The starting design is a helical minibinder of 70 residues, modelled against a DUF3349 domain-containing protein from Mycobacteriaceae.

Target sequence: MTDHELAVELLTVVFPDGCRVIEGAMAAGEDVAAVIDLVEQAALKSIPLPQNLVDAVAEFADDPAALDPDDIAAIREDLATIAALSGPGRSPIVGPLCSRAVCD

Starting design: NPSSFSSAALRLAAKQFRLLRRGIGTMDEEKLKEIIEILEKAAKENPAARDYAEEGLKLVSKYLEKKEAQ

Modelled complex:
Amino acid sequence: MTDHELAVELLTVVFPDGCRVIEGAMAAGEDVAAVIDLVEQAALKSIPLPQNLVDAVAEFADDPAALDPDDIAAIREDLATIAALSGPGRSPIVGPLCSRAVCD
Amino acid sequence: NPSSFSSAALRLAAKQFRLLRRGIGTMDEEKLKEIIEILEKAAKENPAARDYAEEGLKLVSKYLEKKEAQ
């Protein structure tokens, strides 16, 4: 999975209505910056990611040529937060009243 | 030539904006000024970094308005 493909998939999950600043970075060819920001936003917003995206982000963070140590550490911390969201307690609150959950 | 815009400037602006968003309430005035100067410089080198600079200025302005109202 390329950095661009990863950024597009993360954007769709984290900002289904879009995000001007992140889309601008991607349009400028800075998919690395977009991925870092999207992972942070998923962790801050407590948005669970599909396991294939979790695995892809982990592989992305293993490439130190494109990332400095601070960014790698931030991604790994955020990814651990995101991975913890995959607990069984999330399913019971997905009801027909989605007034709050739709905004996530 | 638009295709030669500095990608490093955009990456720096994105990182500085993330730092600002996470820690604005704990930053002193010197740090806020430093971040804004970095964002403004990046916006001159890459037009896409202007979005980060604009959002950063909005955050700082809103924060300072809140402090002044207290």
């Amino acid at each position: 999975m390329t950095d661009h493909e990863l950024a597009v998939e993360l954007l769709t999950v984290v900002f289904p209505d879009g995000c001007r600043v992140i889309e601008g970075a991607m349009a400028a060819g800075e998919d690395v910056a977009a991925v870092i920001d999207l992972v942070e936003q998923a962790a801050l917003k407590s948005i669970p990611l599909p396991q294939n995206l979790v695995d892809a982000v982990a592989e992305f963070a293993d490439d130190p040529a494109a990332l400095d140590p601070d960014d790698i550490a931030a991604i790994r911390e955020d990814l651990a937060t995101i991975a913890a969201l995959s607990g069984p307690g999330r399913s019971p609150i997905v009801g027909p009243l989605c007034s709050r959950a739709v905004c996530d | 030539n638009p295709s030669s815009f500095s990608s490093a400037a955009l990456r720096l602006a994105a990182k500085q904006f993330r730092l600002l968003r996470r820690g604005i309430g704990t930053m002193d005035e010197e740090k806020l000024k430093e971040i804004i100067e970095i964002l403004e410089k990046a916006a001159k080198e890459n037009p896409a970094a202007r979005d980060y600079a604009e959002e950063g200025l909005k955050l700082v302005s809103k924060y300072l308005e809140k402090k002044e109202a207290q």

The binder's first helix lies along a largely acidic surface. Its Ser7, Leu10 and Arg11 gather around target Glu30, while Lys15, Arg18, Arg21 and Arg22 face target carboxylates, including Asp37, Glu40, Asp68 and Asp71. From the third helix, Asp51 and Glu55 pair with target Arg20, and Tyr52 rests against target Val21.

All structures and binding outcomes here are computer predictions, not measurements. Each variant changes the binder of the working design, meaning the best design so far.

## Variant 1: Lys15 and Arg18

Changing Lys15 to Arg and Arg18 to Met is computed to be unfavorable. Lys15 originally forms salt bridges with target Asp68 and Asp70, while Arg18 lies against target Ile36, Asp37 and Glu40 and pairs with Asp71. The variant cannot be placed reliably. Methionine is long but uncharged, which may suit this acidic patch poorly, although either change could be responsible.

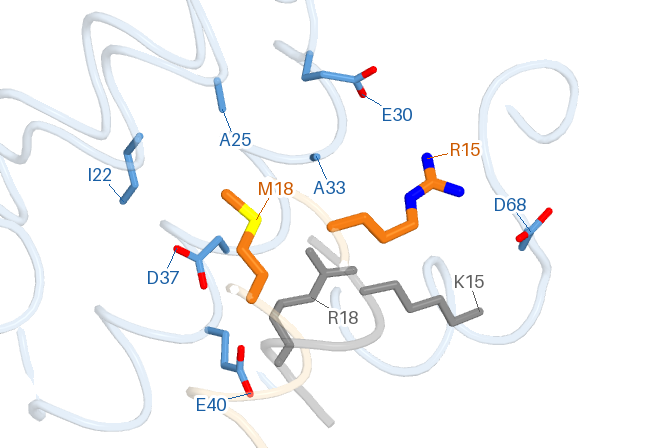
Lys15 to Arg and Arg18 to Met, with old side chains in gray, new ones in orange, and target residues including Asp37, Glu40 and Asp68 in blue. Each close-up shows one of several predicted models, with close polar atoms joined by dashes; some don't hold up in repeat predictions, and the text doesn't count them.

## Variant 2: Arg11 and Arg18

With Arg11 to His and Arg18 to His, the binder comes out behind in the prediction. The arginines reach target Glu30 and Asp71, respectively, but no dependable arrangement emerges for their replacements. Histidine is shorter and mostly neutral near physiological pH, so it is probably a poorer partner for these carboxylates.

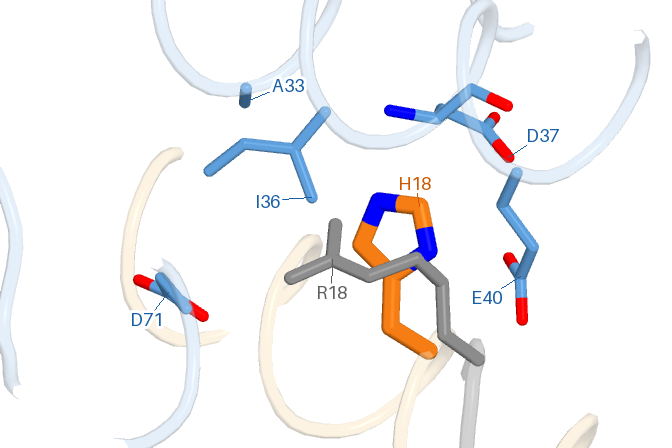
Arg18 to His, shown with target Ile36, Asp37, Glu40 and Asp71.

## Variant 3: Arg21 and Arg22

Arg21 to Ser, together with Arg22 to Lys, is computed to be unfavorable. In the working design, Arg21 bridges to target Asp37 and Glu40, and Arg22 to Glu40 and Asp78. The new contacts are uncertain. Serine gives up both charge and reach, making it the more drastic substitution, but this pair does not separate the effects.

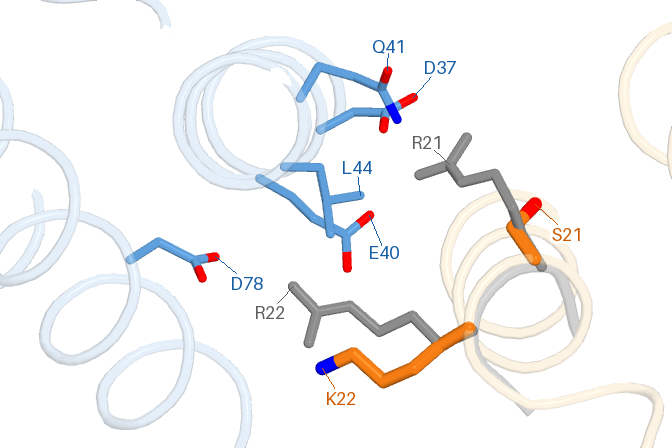
Arg21 to Ser and Arg22 to Lys, overlaid on the working design's pose near target Asp37, Glu40 and Asp78.

## Variant 4: Arg21

On its own, Arg21 to Tyr comes out behind in the prediction. The binder no longer has a well-defined position, and here a single change is responsible. Tyrosine offers bulk and a hydroxyl group, but these apparently cannot replace arginine's charge pairing with target Asp37 and Glu40.

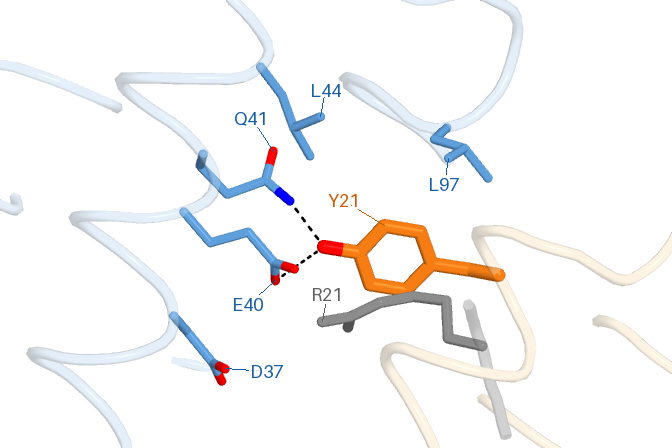
Arg21 to Tyr, with target Asp37, Glu40, Gln41 and Leu44.

## Variant 5: Glu54 and Glu55

On the third helix, Glu54 to Ile and Glu55 to Asp are computed to be unfavorable together. Glu54 only grazes target Arg20 beforehand, whereas Glu55 forms a salt bridge with it. Removing one acid and shortening the other may weaken the attraction to that arginine, though the variant's structure is too uncertain to show this.

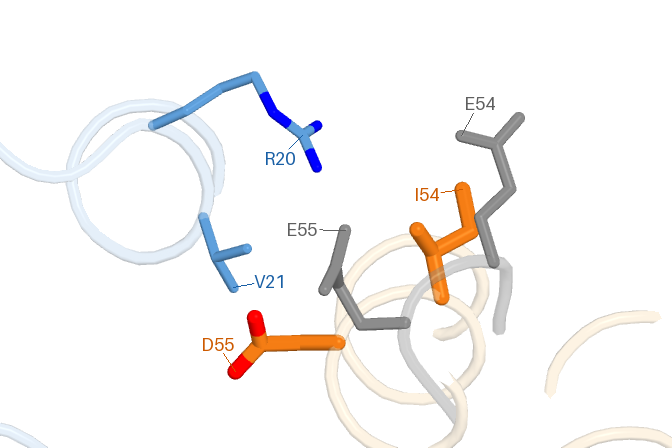
Glu54 to Ile and Glu55 to Asp beside target Arg20 and Val21.

## Variant 6: Arg11 and Arg21

The variant carrying Arg11 to Ile and Arg21 to Asn comes out behind in the prediction. Positive charge disappears opposite target Glu30 and opposite Asp37 and Glu40, and no convincing complex forms in the model. Asparagine can hydrogen bond but is short and neutral, so the result fits a need for charge at position 21.

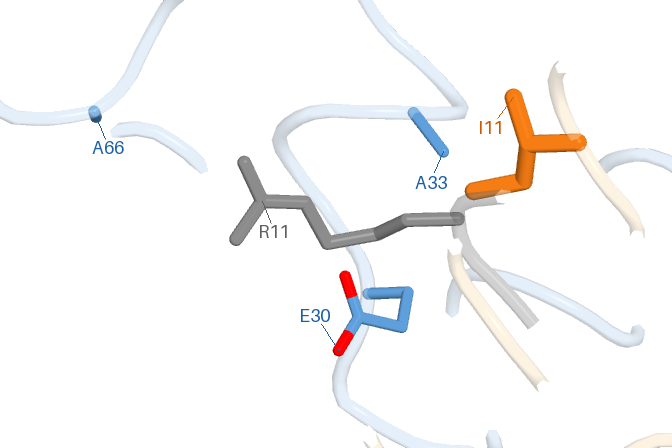
Arg11 to Ile, overlaid on the working design's pose near target Glu30, Ala33 and Ala66.

## Variant 7: Arg18 and Glu55

Combining Arg18 to Lys with Glu55 to Asp is computed to be unfavorable. The original residues pair with target Asp71 and Arg20, respectively, and the contacts of their replacements are unresolved. Both changes preserve charge, which suggests that reach or geometry also matters at one or both sites.

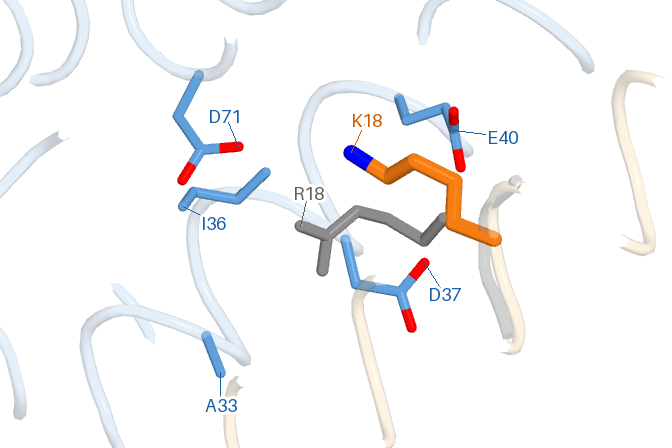
Arg18 to Lys, superimposed on the working design's pose with target Ile36, Asp37, Glu40 and Asp71.

## Variant 8: Lys15 and Glu54

Lys15 to Asn with Glu54 to Gln comes out behind in the prediction. Neutral amides replace a lysine paired with target Asp68 and Asp70 and a glutamate at the edge of target Arg20. Losing the lysine's salt bridges seems the likelier cost, but there is no trustworthy new structure to check.

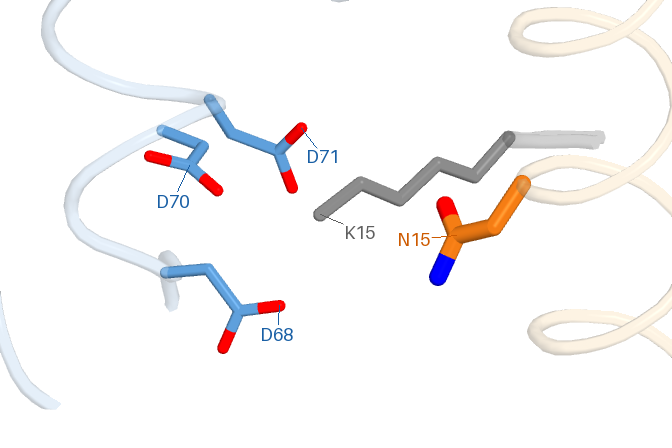
Lys15 to Asn near target Asp68, Asp70 and Asp71.

## Variant 9: Ala8 and Leu10

Changing Ala8 to His and Leu10 to Lys is computed to be unfavorable. Ala8 has no consistent partner, while Leu10 sits against target Ala25 and Glu30. The variant's placement is uncertain. Although lysine could attract that glutamate, position 10 may be better served by nonpolar packing. The starting design remains the working design.

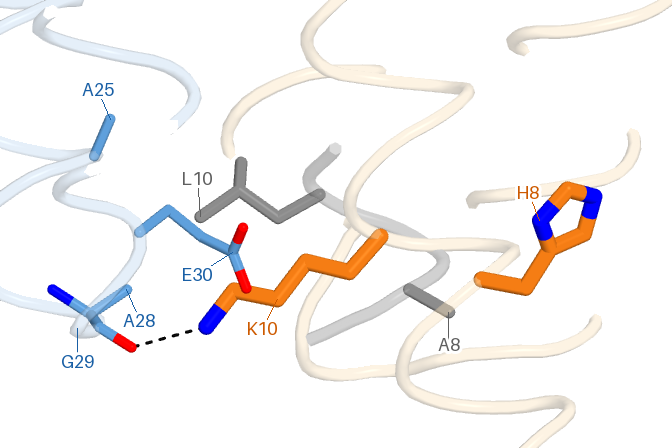
Ala8 to His and Leu10 to Lys, with target Ala25, Ala28, Gly29 and Glu30.

## Variant 10: Leu10 and Thr26

With Leu10 to Phe and Thr26 to Lys, the binder comes out ahead in the prediction. Phe10 keeps leucine's contacts with target Ala25 and Glu30 and also reaches Ala33. Position 26 has no consistent contact before or after, and binder Arg22 loses its bridge to target Asp78.

Small alanine side chains leave room for a broad ring, so improved packing is a plausible explanation. The added charge of Lys26 could also contribute. Both changes enter the working design.

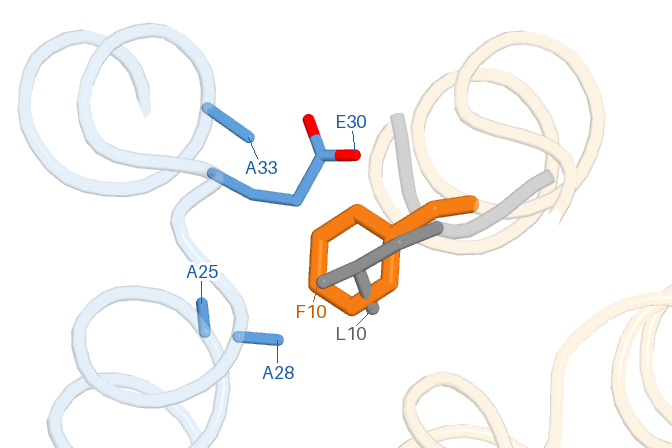
Leu10 to Phe among target Ala25, Ala28, Glu30 and Ala33.

## Variant 11: Arg11 and Gly23

Arg11 to Lys, paired with Gly23 to Asn, is computed to be favorable. Arg11 forms a salt bridge with target Glu30 in the working design, yet Lys11 only brushes that residue. Neither glycine nor asparagine at position 23 steadily engages the target. The contacts do not explain the gain. Both changes are carried forward.

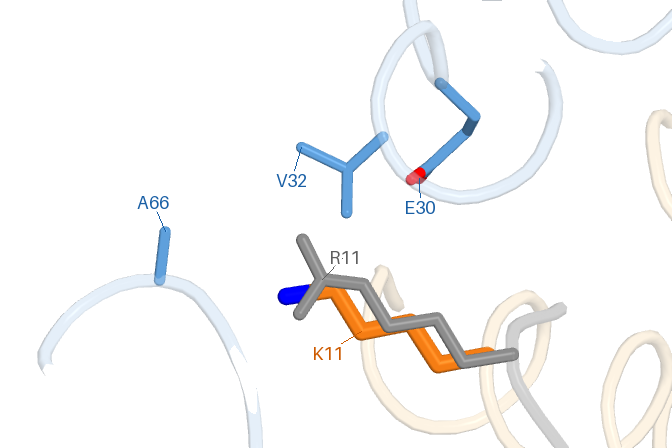
Arg11 to Lys near target Glu30, Val32 and Ala66.

## Variant 12: Lys15 and Arg22

Lys15 to His and Arg22 to His together come out far behind in the prediction. In the current working design, Lys15 pairs with target Asp68 and Asp71, and Arg22 with Glu40 and, once again, Asp78. The variant finds no reliable placement, perhaps because short, mostly uncharged rings cannot sustain those links.

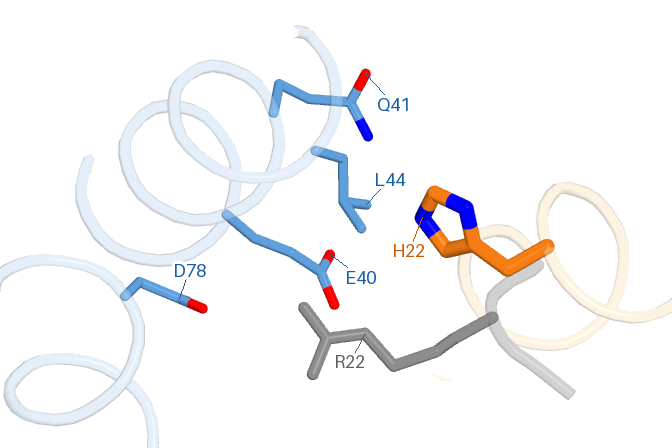
Arg22 to His, with target Glu40, Gln41, Leu44 and Asp78.

## Variant 13: Arg21

The single change Arg21 to Leu is computed to be strongly unfavorable. Arg21 bridges to target Asp37 and Glu40 and also lies against Gln41, whereas with leucine the complex is poorly defined. Leucine generally suits helices, so the likely problem is a nonpolar side chain facing carboxylates that need a polar partner.

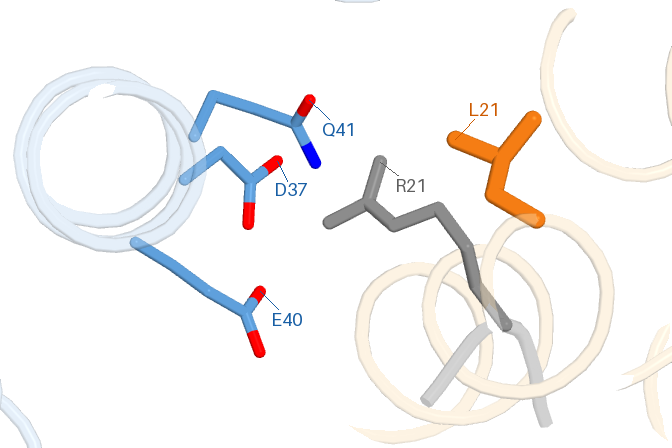
Arg21 to Leu opposite target Asp37, Glu40 and Gln41.

## Variant 14: Arg22

Made alone, Arg22 to Lys comes out ahead in the prediction. Arginine's salt bridges to target Glu40 and Asp78 give way to light contact with Glu40 and Leu44. Elsewhere, binder Glu55 gains packing against target Arg20, and binder Arg18 loses a bridge to Glu40.

These contacts offer no clear explanation, although the slimmer lysine may let the interface settle differently. The result also points toward Ser21 as the liability in variant 3, with the caution that the surrounding sequence differs. Lys22 is kept.

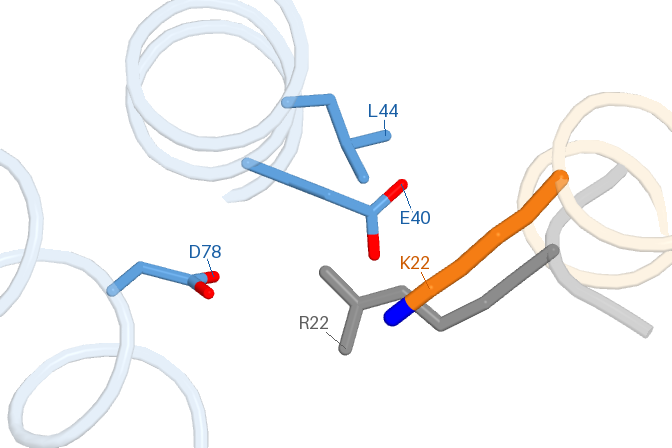
Arg22 to Lys beside target Glu40, Leu44 and Asp78.

## Variant 15: Ser3 and Phe17

Changing Ser3 to Ile and Phe17 to His is computed to be strongly unfavorable. Position 3, in a loop, makes no lasting contact in either form. Phe17 rests on target Val21, but His17 meets target Leu97 as the binder shifts.

Binder Lys22 now packs against target Glu40, and binder Tyr52 hydrogen bonds to Asp37. Meanwhile, binder Arg18, Arg21 and Glu55 lose their packing with target Asp37, Gln41 and Arg20, respectively. Phe17 may therefore be a hydrophobic anchor that keeps the interface aligned, although it is not changed alone.

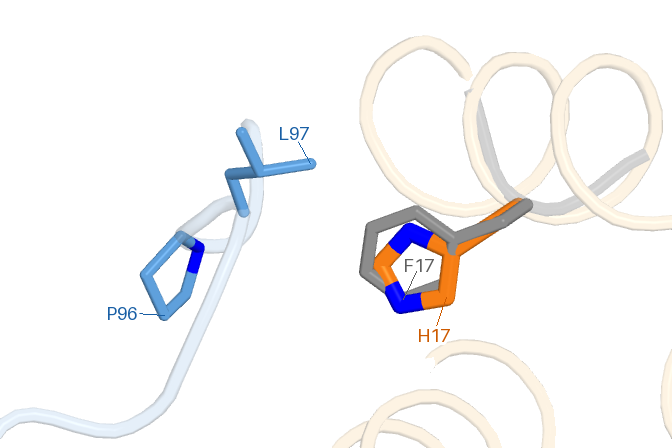
Phe17 to His near target Pro96 and Leu97, with the earlier binder overlaid on the new pose.

## Variant 16: Phe10 and Arg18

Phe10 to Thr with Arg18 to Leu comes out far behind in the prediction. Beforehand, Phe10 covers target Ala25, Glu30 and Ala33, and Arg18 lies along Asp37 and Glu40. No new contacts can be assigned with confidence. Threonine offers less packing surface and leucine offers no charge, and either could account for the loss.

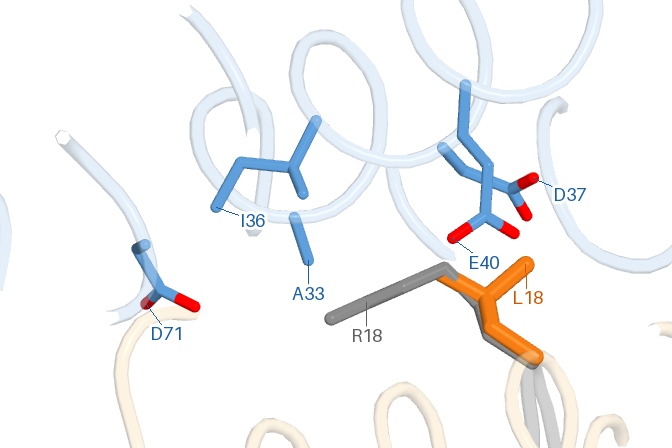
Arg18 to Leu, overlaid on the working design's pose near target Ile36, Asp37, Glu40 and Asp71.

## Variant 17: Arg18 and Lys22

The combination of Arg18 to Lys and Lys22 to His is computed to be strongly unfavorable. It alters residues that rest against target Asp37 and Glu40 and skim Leu44, leaving the binder's position in doubt. As in variant 7, lysine may fail to reproduce arginine's flat, hydrogen-bonding guanidinium group, though His22 could share the blame.

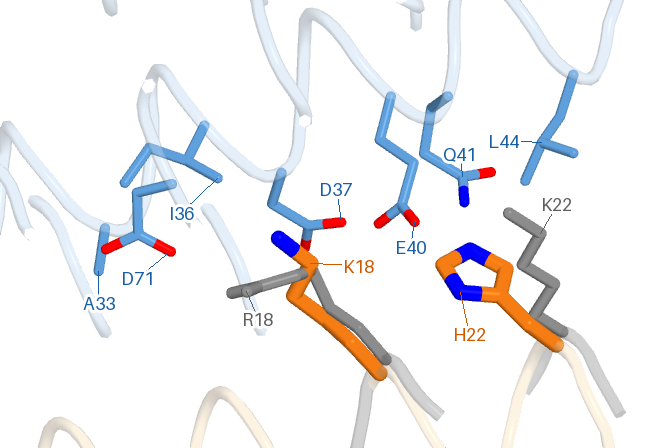
Arg18 to Lys and Lys22 to His, with target Asp37, Glu40, Leu44 and Asp71.

## Variant 18: Ser7 and Phe10

With Ser7 to His and Phe10 to Lys, the binder comes out far behind in the prediction. Ser7 makes only marginal contact with target Glu30 in the working design, while Phe10 covers the adjoining alanines. The variant has no dependable structure. Its result echoes variant 9 and is consistent with a nonpolar preference at position 10.

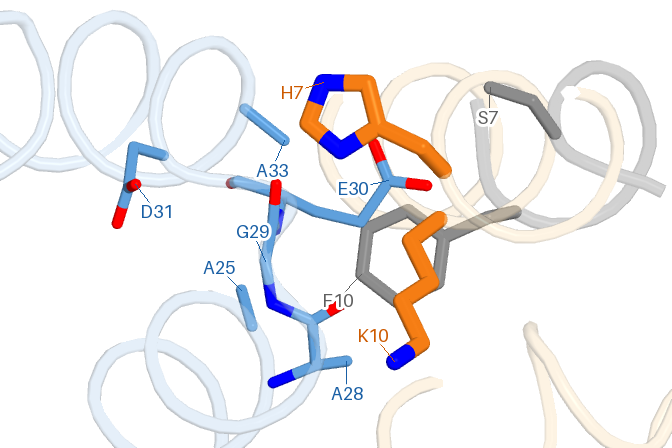
Ser7 to His and Phe10 to Lys, superimposed on the working design's pose near target Ala25, Glu30 and Ala33.

## Variant 19: Ser7 and Glu45

Ser7 to Arg, together with Glu45 to Ile, is computed to be favorable. Where serine scarcely reaches target Glu30, the longer, positive arginine forms a salt bridge. Position 45, on the second helix, has no steady target contact either way. The new bridge is a plausible source of the gain, but removing an acid might also help against this negative target. Both changes are kept.

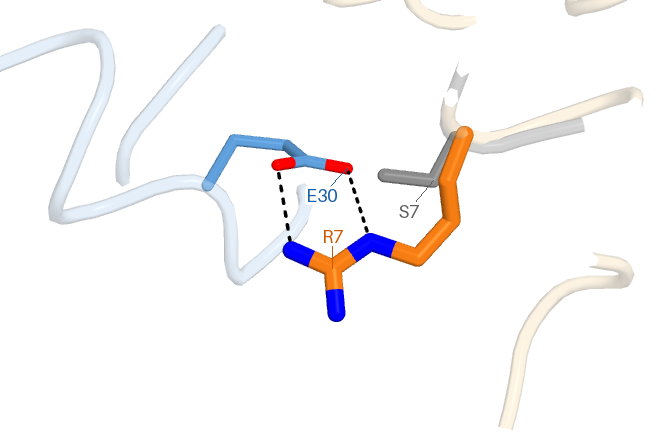
Ser7 to Arg beside target Glu30.

## The resulting design

Variant 19 is the best design overall and comes out far ahead of the start in the prediction, with a confidently modelled interface. It carries Ser7 to Arg, Leu10 to Phe, Arg11 to Lys, Arg22 to Lys, Gly23 to Asn, Thr26 to Lys and Glu45 to Ile.

Final sequence: NPSSFSRAAFKLAAKQFRLLRKNIGKMDEEKLKEIIEILEKAAKINPAARDYAEEGLKLVSKYLEKKEAQ

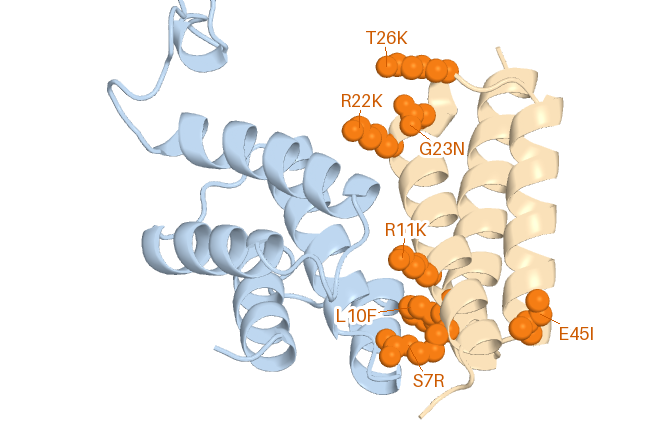
The final complex, with the target in pale blue, the binder in pale orange and side chains that differ from the start as orange spheres.

## What the target wants from a binder

The predictions favor long, positive side chains along the first helix. The clearest case is Arg21, facing target Asp37 and Glu40, where tyrosine and leucine are each unfavorable alone. Arg18, paired with target Asp71, also appears important, although it is only ever replaced alongside another change. In the final model, binder Arg7 pairs with target Glu30, Lys11 with Asp68, and Lys15 with Asp68 and Asp71. At position 22, beside target Leu44, lysine is preferred to arginine.

They also favor nonpolar packing, with binder Phe10 over target Ala25 and binder Phe17 and Tyr52 against target Val21. On the third helix, the acidic Asp51, Glu54 and Glu55 complement target Arg20.

Judging mostly from paired changes, the predictions argue against neutralizing positions 15, 18 and 21, putting polar side chains at 10 or 17, and shortening or removing the acids facing target Arg20. Even a change that preserves charge needs to be assessed at its own position.